# Designing a minibinder against molybdopterin synthase catalytic subunit 1

The target was molybdopterin synthase catalytic subunit 1 from Actinomycetes.

Target sequence: MTSDDPIRLLALRETPLSVDEVHRAVADDAAGGTVLFVGSVRDHDGPTVEGADRAAVTSLEYSAHPTAEAELRRVAADVVAEFPGCALAATHRLGRLAVGDLAVVVAVSAAHRGEAFAASRRLIDDLKRRVPIWKHQRFADGSEEWVGAGVGCSAPTAPVA

Starting binder sequence: DLDIKKVKTLKEFADFVIKVLKKEGKPLDKYNVYNAFSKYASYLVSLLRKEFKGKSDKEIFKIFNKFHDELVEEAESQ

The two are predicted to dock like this:
Amino acid sequence: MTSDDPIRLLALRETPLSVDEVHRAVADDAAGGTVLFVGSVRDHDGPTVEGADRAAVTSLEYSAHPTAEAELRRVAADVVAEFPGCALAATHRLGRLAVGDLAVVVAVSAAHRGEAFAASRRLIDDLKRRVPIWKHQRFADGSEEWVGAGVGCSAPTAPVA
Amino acid sequence: DLDIKKVKTLKEFADFVIKVLKKEGKPLDKYNVYNAFSKYASYLVSLLRKEFKGKSDKEIFKIFNKFHDELVEEAESQ
Repeated sequence: MTSDDPIRLLALRETPLSVDEVHRAVADDAAGGTVLFVGSVRDHDGPTVEGADRAAVTSLEYSAHPTAEAELRRVAADVVAEFPGCALAATHRLGRLAVGDLAVVVAVSAAHRGEAFAASRRLIDDLKRRVPIWKHQRFADGSEEWVGAGVGCSAPTAPVA
Repeated sequence: DLDIKKVKTLKEFADFVIKVLKKEGKPLDKYNVYNAFSKYASYLVSLLRKEFKGKSDKEIFKIFNKFHDELVEEAESQ
């Protein structure tokens, strides 16, 4: 049985994300391919050989612009318009979390794996470019970092002060 | 020659973002402003903390979002 709506689940959540929930959301008896993308929080400021060691991360938080849910919905709508026959789901974590926690879980199902990969790539890329979610990290030395959470880490500008 | 390190005020930050987008030949729209904010977000927050000392993270984020919206409006008006 196919759903009338190929956009099966979109959520920004302050609770832990579930890979199973997202996978089940795109279940389709006619789908020959399902792609899952799982993004985890990583320590991107690990020690460098050339520089001074970065202080330990003391807090991690995702925050969303008030329009983020609407933009996620628009991204999803554009993807299903470009890839008719695919079903998709996307969830993103908000609030405080730890290194290793799930930040984003995305799934796309399609009749064939080529379509599933293509639609999932478009969904992830557009999520990164268009959905305004920021990651805020604080370090033990009192410094901090803000980066676009959907983008992955852009190379941060060197700290000013 | 555009250098983020020379930006000292919120107004200079806004001017810097618009100049970067123009130099890169990108449309002045909300998505390109968002991407520029994502690239320079840490720098912007450092400016906000200097100007709005004593504000909580939530208060700083509200100011950040309001400034983003104002810059999007300015960029799209050009």

All structures and binding outcomes described here came from computation, with no experimental measurement.

## Helix 1 and the aromatic core

The first mutant changed alanine 14 to lysine and was predicted to bind more tightly than the starting design. Neither residue at this helix 1 position made a steady contact with the target, although Phe37 on binder helix 2 now rested against target Trp134. Any effect was presumably indirect, and the contacts did not reveal its route. The Lys14 design became the parent, the basis for subsequent edits and comparisons.

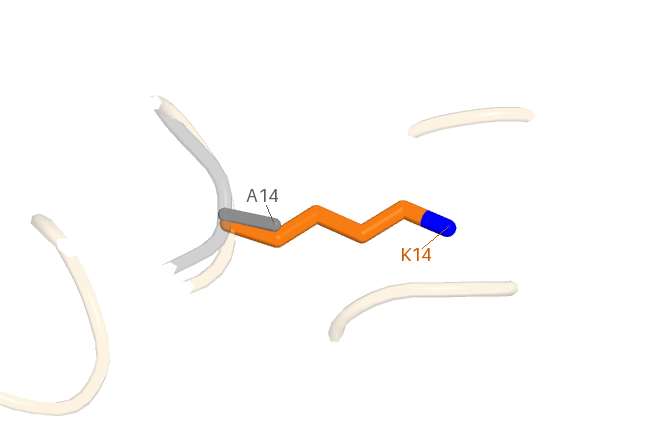
Alanine 14 to lysine, with the old side chain gray and the new one orange; target residues, blue in the close-ups, are too distant to appear here. These views use one predicted model apiece and draw its polar contacts as dashes; the text counts only contacts that most of the models share.

Changing tyrosine 40 to asparagine and serine 42 to alanine sent computed binding sharply down. In the parent's helix 2, Ser42 hydrogen-bonded to the backbone of target Trp146, while Tyr40 had no steady partner on the target. The mutant could not be placed reliably. Loss of the serine hydroxyl was a plausible cause, but either edit could have been responsible, and both were dropped.

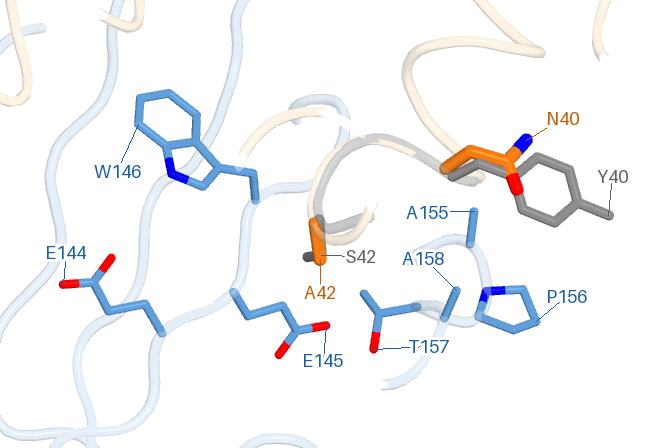
Serine 42 to alanine and tyrosine 40 to asparagine, with target Glu144 to Trp146 and Ala155 to Ala158.

The edit of tyrosine 34 to tryptophan came out behind in the prediction. From helix 2, Tyr34 had lain against target Arg129, Pro132 and Trp134 and hydrogen-bonded to the backbone of Val131. Tryptophan retained the Pro132 and Trp134 contacts but lost the others, suggesting that the site suited a ring with a well-placed hydroxyl better than a larger ring. Tyrosine stayed.

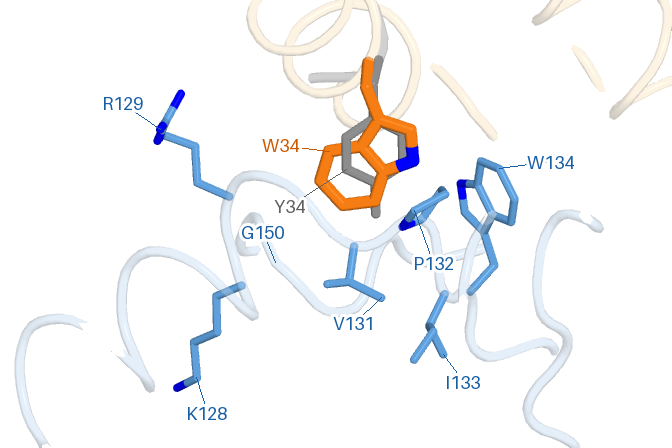
Tyrosine 34 to tryptophan, beside target Arg129, Val131, Pro132 and Trp134.

A mutant combining tyrosine 34 to isoleucine with phenylalanine 61 to tyrosine was computed to be highly unfavorable. Isoleucine removed both the ring and the hydroxyl at position 34. The other edit added a polar group on helix 3, where Phe61 had nestled against target Ser63, Ala64, Trp134 and Trp146. No dependable complex emerged, the effects could not be separated, and the pair was discarded.

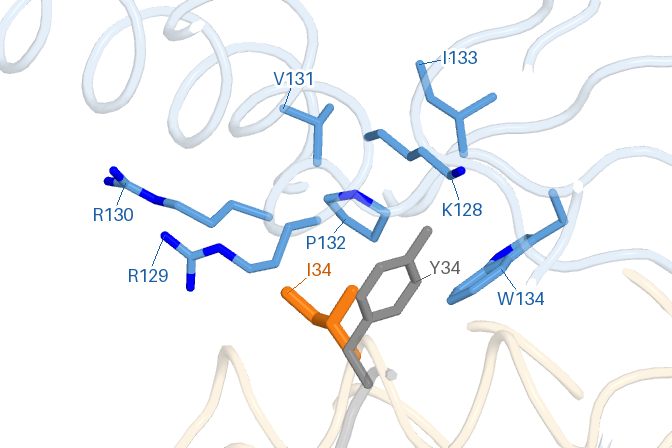
Tyrosine 34 to isoleucine, alongside target residues Lys128 to Trp134.

Changing phenylalanine 64 to tyrosine was expected to hurt greatly. In the parent, this helix 3 ring contacted target Trp134 and Trp146; with just a hydroxyl added, the binder had no convincing bound arrangement. The site may have lacked either room or a hydrogen-bond partner for that group, which is costly to bury unpaired. Phenylalanine was retained.

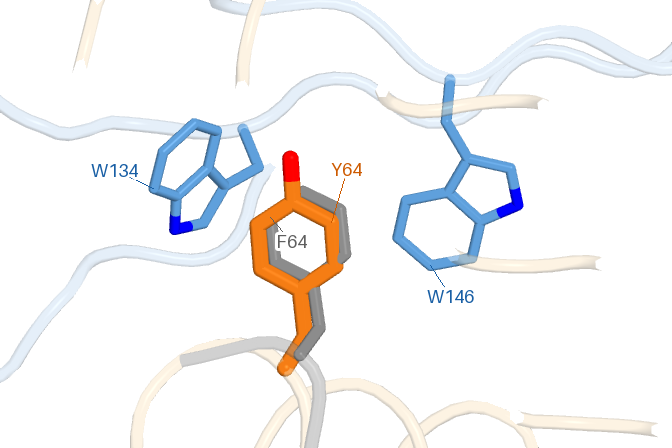
Phenylalanine 64 to tyrosine, with target Trp134 and Trp146.

With tyrosine 31 to lysine and serine 42 to isoleucine, both on helix 2, the binder was predicted to bind far more weakly. Tyr31 had hydrogen-bonded to target Glu71 and lain against both Glu71 and Arg130. Lysine might pair with the glutamate, but it removed the ring and brought positive charge toward the arginine. Isoleucine put a branched hydrocarbon where serine had bonded to the target's Trp146 backbone. The mutant's placement was too uncertain to check either idea, and neither edit was kept.

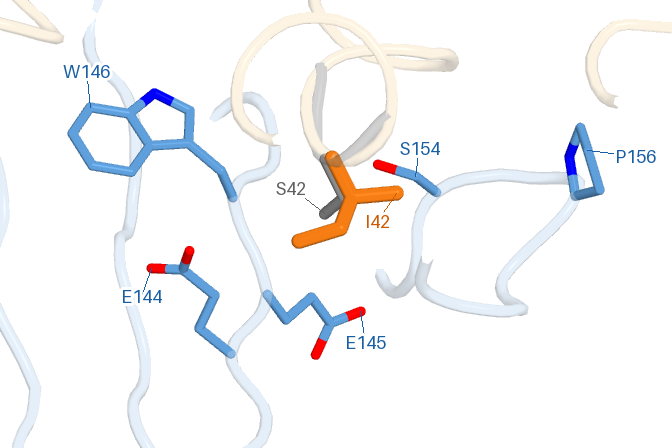
Serine 42 to isoleucine, with the mutant superimposed on the parent's pose near target Glu144, Glu145 and Trp146.

## Around target His65, Trp146 and Glu71

The edit of aspartate 69 to tyrosine lowered computed binding. Asp69 on helix 3 had formed a hydrogen bond with target His65, which tyrosine only grazed. Binder Lys30 gained packing against target Glu71, and binder Tyr31 a hydrogen bond to target Arg130, but these apparently did not repay the loss. The parent was unchanged.

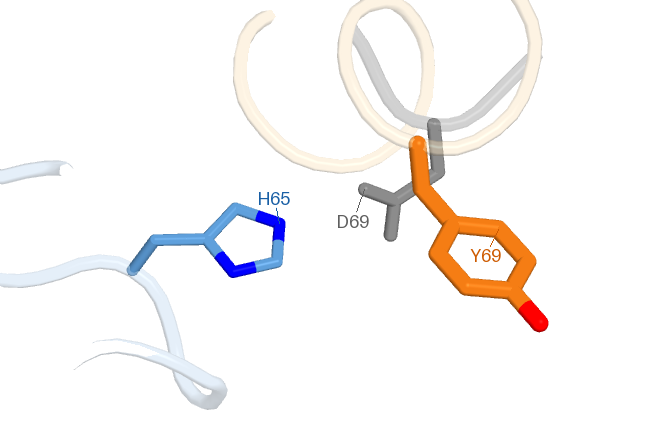
Aspartate 69 to tyrosine, near target His65.

The mutant carrying alanine 41 to arginine came out far behind in the prediction. The alanine methyl group on helix 2 had sat directly against target Trp146, whereas the arginine mutant found no reliable position on the target. A long, charged side chain probably could not fit so close an approach, and it was not adopted.

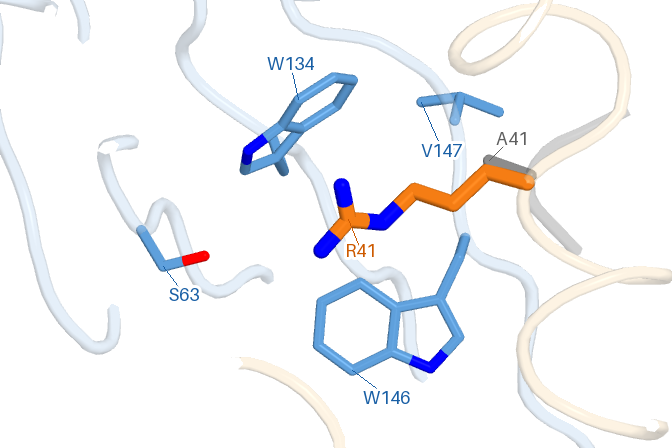
Alanine 41 to arginine, among target Ser63, Trp134, Trp146 and Val147.

Together, lysine 30 to aspartate and lysine 39 to leucine were computed to be strongly unfavorable. Of these helix 2 residues, Lys30 had formed a salt bridge with target Glu71 despite the nearby positive charge of Arg74, while Lys39 made no persistent contact. Charge reversal could have turned attraction to Glu71 into repulsion. Without a trustworthy complex or separate mutants, however, the leucine could not be excluded as a cause. Both lysines stayed.

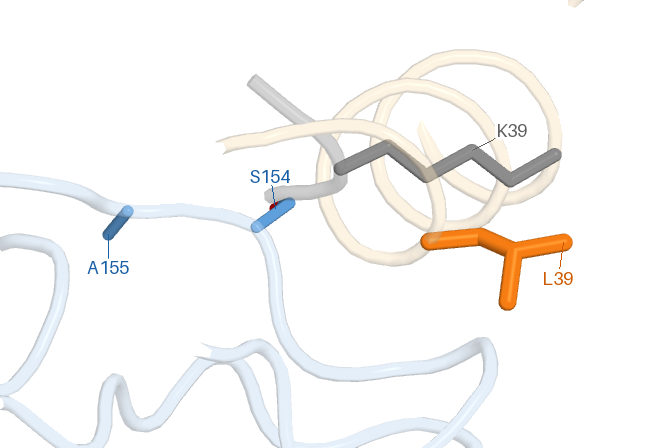
Lysine 39 to leucine, near target Ser154 and Ala155.

Pairing leucine 47 to isoleucine with histidine 68 to phenylalanine raised computed binding. Position 47 on helix 2 had no steady target contact before or after. On helix 3, His68 had only brushed target His65, whereas Phe68 packed against it, and binder Asn65 gained a hydrogen bond to target Trp134. Closer packing by a nonpolar ring offered the more visible explanation, though neither edit was tested alone. Both passed into the new parent.

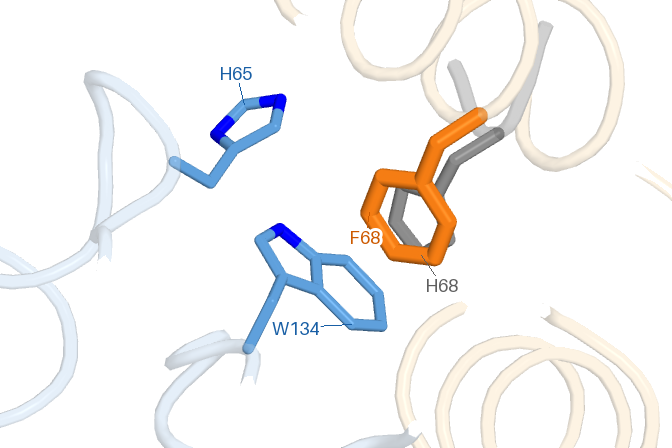
Histidine 68 to phenylalanine, with target His65 and Trp134.

Changing the binder's asparagine 65 to valine was expected to help greatly. Valine preserved this helix 3 position's contacts with target His65 and Pro66 but gave up the hydrogen bond to target Trp134, which now bonded to binder Ser38. A compact nonpolar side chain may have been cheaper to bury than an amide, especially with serine taking over the polar role. This mutant became the parent.

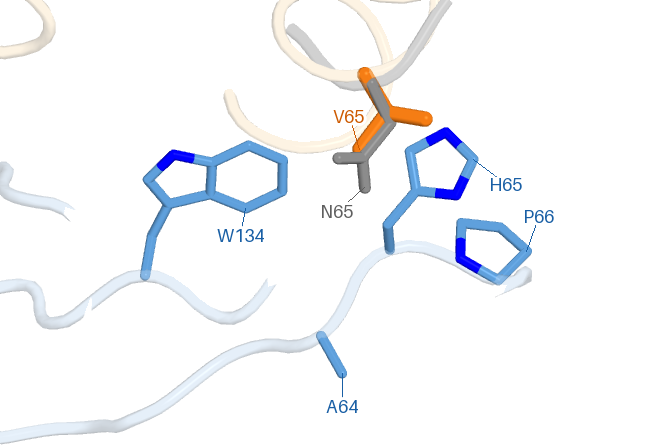
Asparagine 65 to valine, beside target Ala64, His65, Pro66 and Trp134.

## Along helix 2

The mutant with tyrosine 31 to phenylalanine and arginine 49 to glutamate was predicted to bind more weakly. Phe31 still lay against target Glu71 and Arg130 but lacked the hydrogen bond to Glu71. Arg49 had formed a salt bridge with target Glu144, whereas Glu49 found no steady partner. Binder Ser42 also lost its backbone-to-backbone bond with target Trp146, and binder Asp57 came near the like charge of target Glu61. Either edit could have contributed, and neither was carried forward.

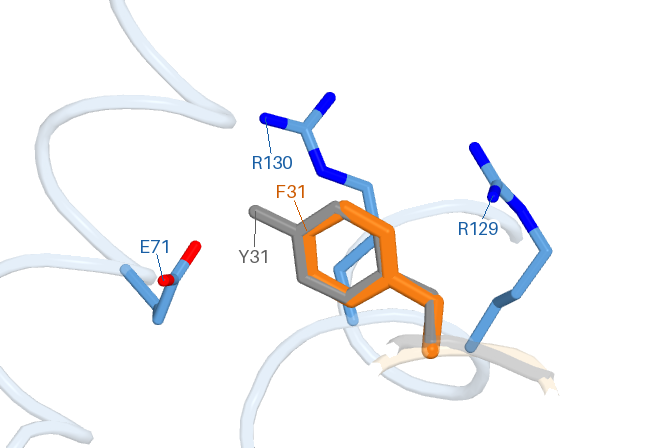
Tyrosine 31 to phenylalanine, with target Glu71, Arg129 and Arg130.

Changing serine 46 to alanine left computed binding about the same. Serine had only skimmed target Ala158 and Pro159, and alanine made no steady contact. The hydroxyl therefore seemed to contribute little, and the parent stood.

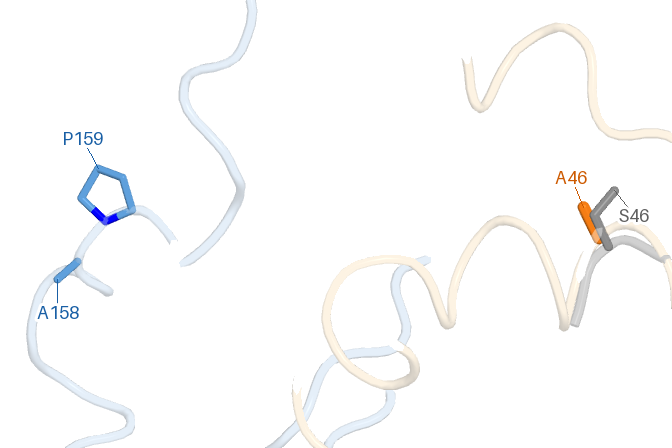
Serine 46 to alanine, near target Ala158 and Pro159.

The edit of asparagine 35 to glutamine came out roughly level in the prediction. Like asparagine, glutamine lay against target Arg129 and hydrogen-bonded to its backbone, and it also reached the backbone of Lys128. Binder Tyr43 gained a bond to the backbone of target Thr157, plus packing against Thr157 and Pro159. The added contacts brought no clear predicted benefit, for reasons they did not reveal, so Asn35 remained.

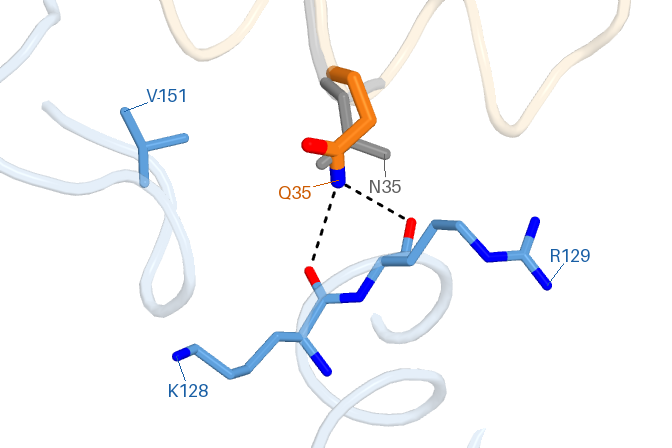
Asparagine 35 to glutamine, with target Lys128, Arg129 and Val151.

The mutant carrying serine 46 to isoleucine was computed to be about neutral. Despite its bulk, isoleucine made only the same glancing contact with target Ala158 and Pro159. Taken with the alanine result, this suggested a tolerant position at the rim of the interface. The edit was not kept.

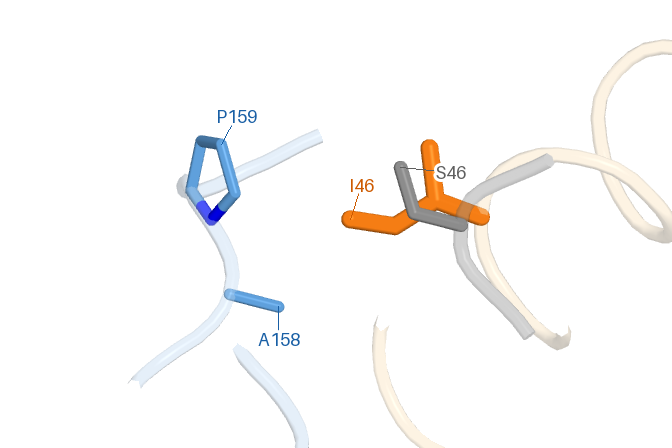
Serine 46 to isoleucine, near target Ala158 and Pro159.

With the single edit of arginine 49 to aspartate, computed binding went down. The packing and salt bridge with target Glu144 disappeared, and aspartate made no steady contact, even with target Arg138 in the vicinity. Binder Asp57 gained a salt bridge to target Arg96 but also approached target Glu61. Since neither acidic replacement found a partner, pairing with Glu144 seemed worth more than relieving repulsion from Arg138. Arginine stayed.

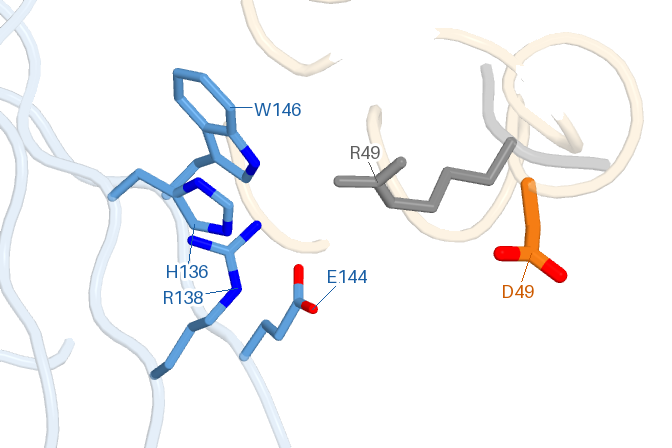
Arginine 49 to aspartate, among target His136, Arg138, Glu144 and Trp146.

Combining tyrosine 34 to aspartate with serine 38 to tryptophan was expected to hurt severely. In this parent, Tyr34 contacted target Arg129, Val131, Pro132 and Trp134 and hydrogen-bonded to the backbones of Val131 and Ile133, while binder Ser38 bonded to target Trp134. No credible complex was obtained for the mutant. It may have emptied one site while overfilling its neighbor, and both edits were set aside.

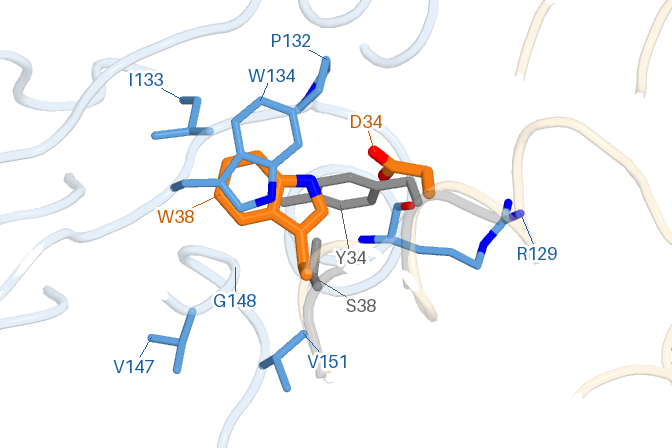
Tyrosine 34 to aspartate and serine 38 to tryptophan, overlaid on the parent's pose with target Arg129, Pro132, Ile133 and Trp134.

## Polar contacts with target His65 and Arg129

The mutant with aspartate 69 to alanine was predicted to bind much more weakly. The hydrogen bond to target His65 gave way to a marginal touch. Binder Phe37, Arg49 and Phe64 also lost packing against target Trp134, Glu144 and Trp146, respectively, while binder Ser38 gained a backbone bond to target Gly148 and binder Lys39 met target Pro156. Together with the tyrosine result, this suggested that Asp69 helped seat the binder, and it was retained.

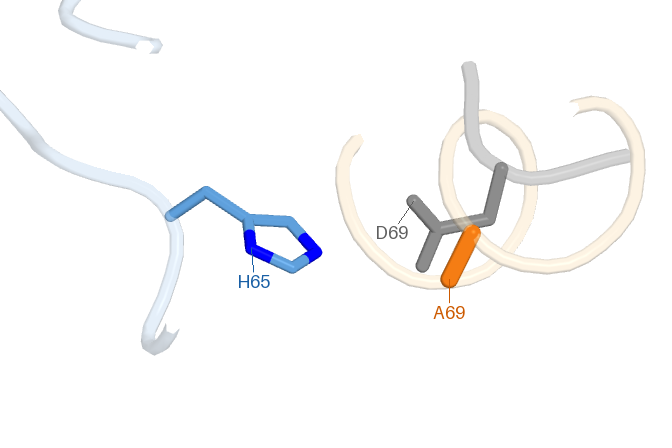
Aspartate 69 to alanine, near target His65.

Changing asparagine 35 to histidine made little difference to computed binding. Histidine lost the packing and backbone hydrogen bond with target Arg129 and only brushed Val151. Neither adding nor removing contacts at this helix 2 position had moved the prediction appreciably, so they probably mattered little. The parent was kept.

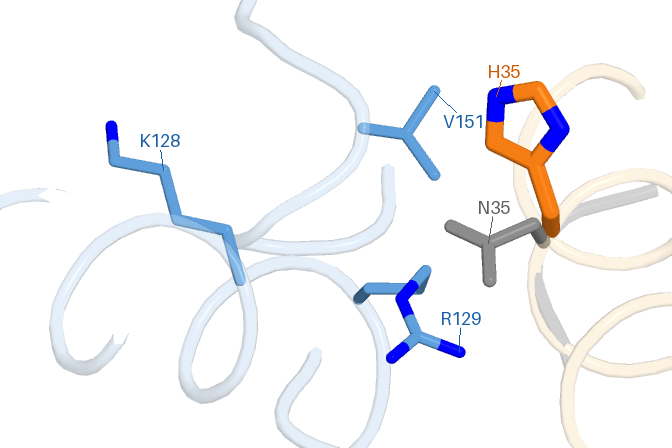
Asparagine 35 to histidine, with target Lys128, Arg129 and Val151.

## The whole interface

The best design carried alanine 14 to lysine, leucine 47 to isoleucine, asparagine 65 to valine and histidine 68 to phenylalanine. It was predicted to bind far more tightly than the starting design, with a confidently modelled interface.

Final binder sequence: DLDIKKVKTLKEFKDFVIKVLKKEGKPLDKYNVYNAFSKYASYLVSILRKEFKGKSDKEIFKIFVKFFDELVEEAESQ

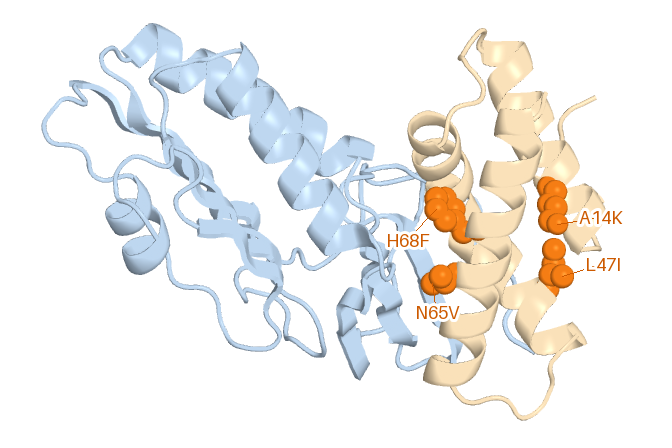
The final complex, with the target pale blue, the binder pale orange and side chains that differ from the start as orange spheres.

The predictions favored a close-fitting nonpolar face over target Trp134 and Trp146, made of binder Phe37, Phe61, Phe64, Val45 and a small Ala41. Beside target His65, they favored valine at binder position 65 and, as part of a paired edit, phenylalanine at 68.

Among polar contacts, single edits best supported binder Tyr34 against the target backbone at Val131, Asp69 bonded to target His65, and Arg49 paired with target Glu144. Binder Lys30 and Tyr31 at target Glu71, and the small hydrogen-bonding serines at 38 and 42, also appeared worth preserving, though they were changed only in pairs. The salt bridge from binder Asp57 to target Arg138 went untested, while positions 35 and 46 tolerated the replacements tried.

The predictions argued against a hydroxyl on ring 64, a large charged residue at 41, an acid at 49, and giving up either Tyr34 or Asp69.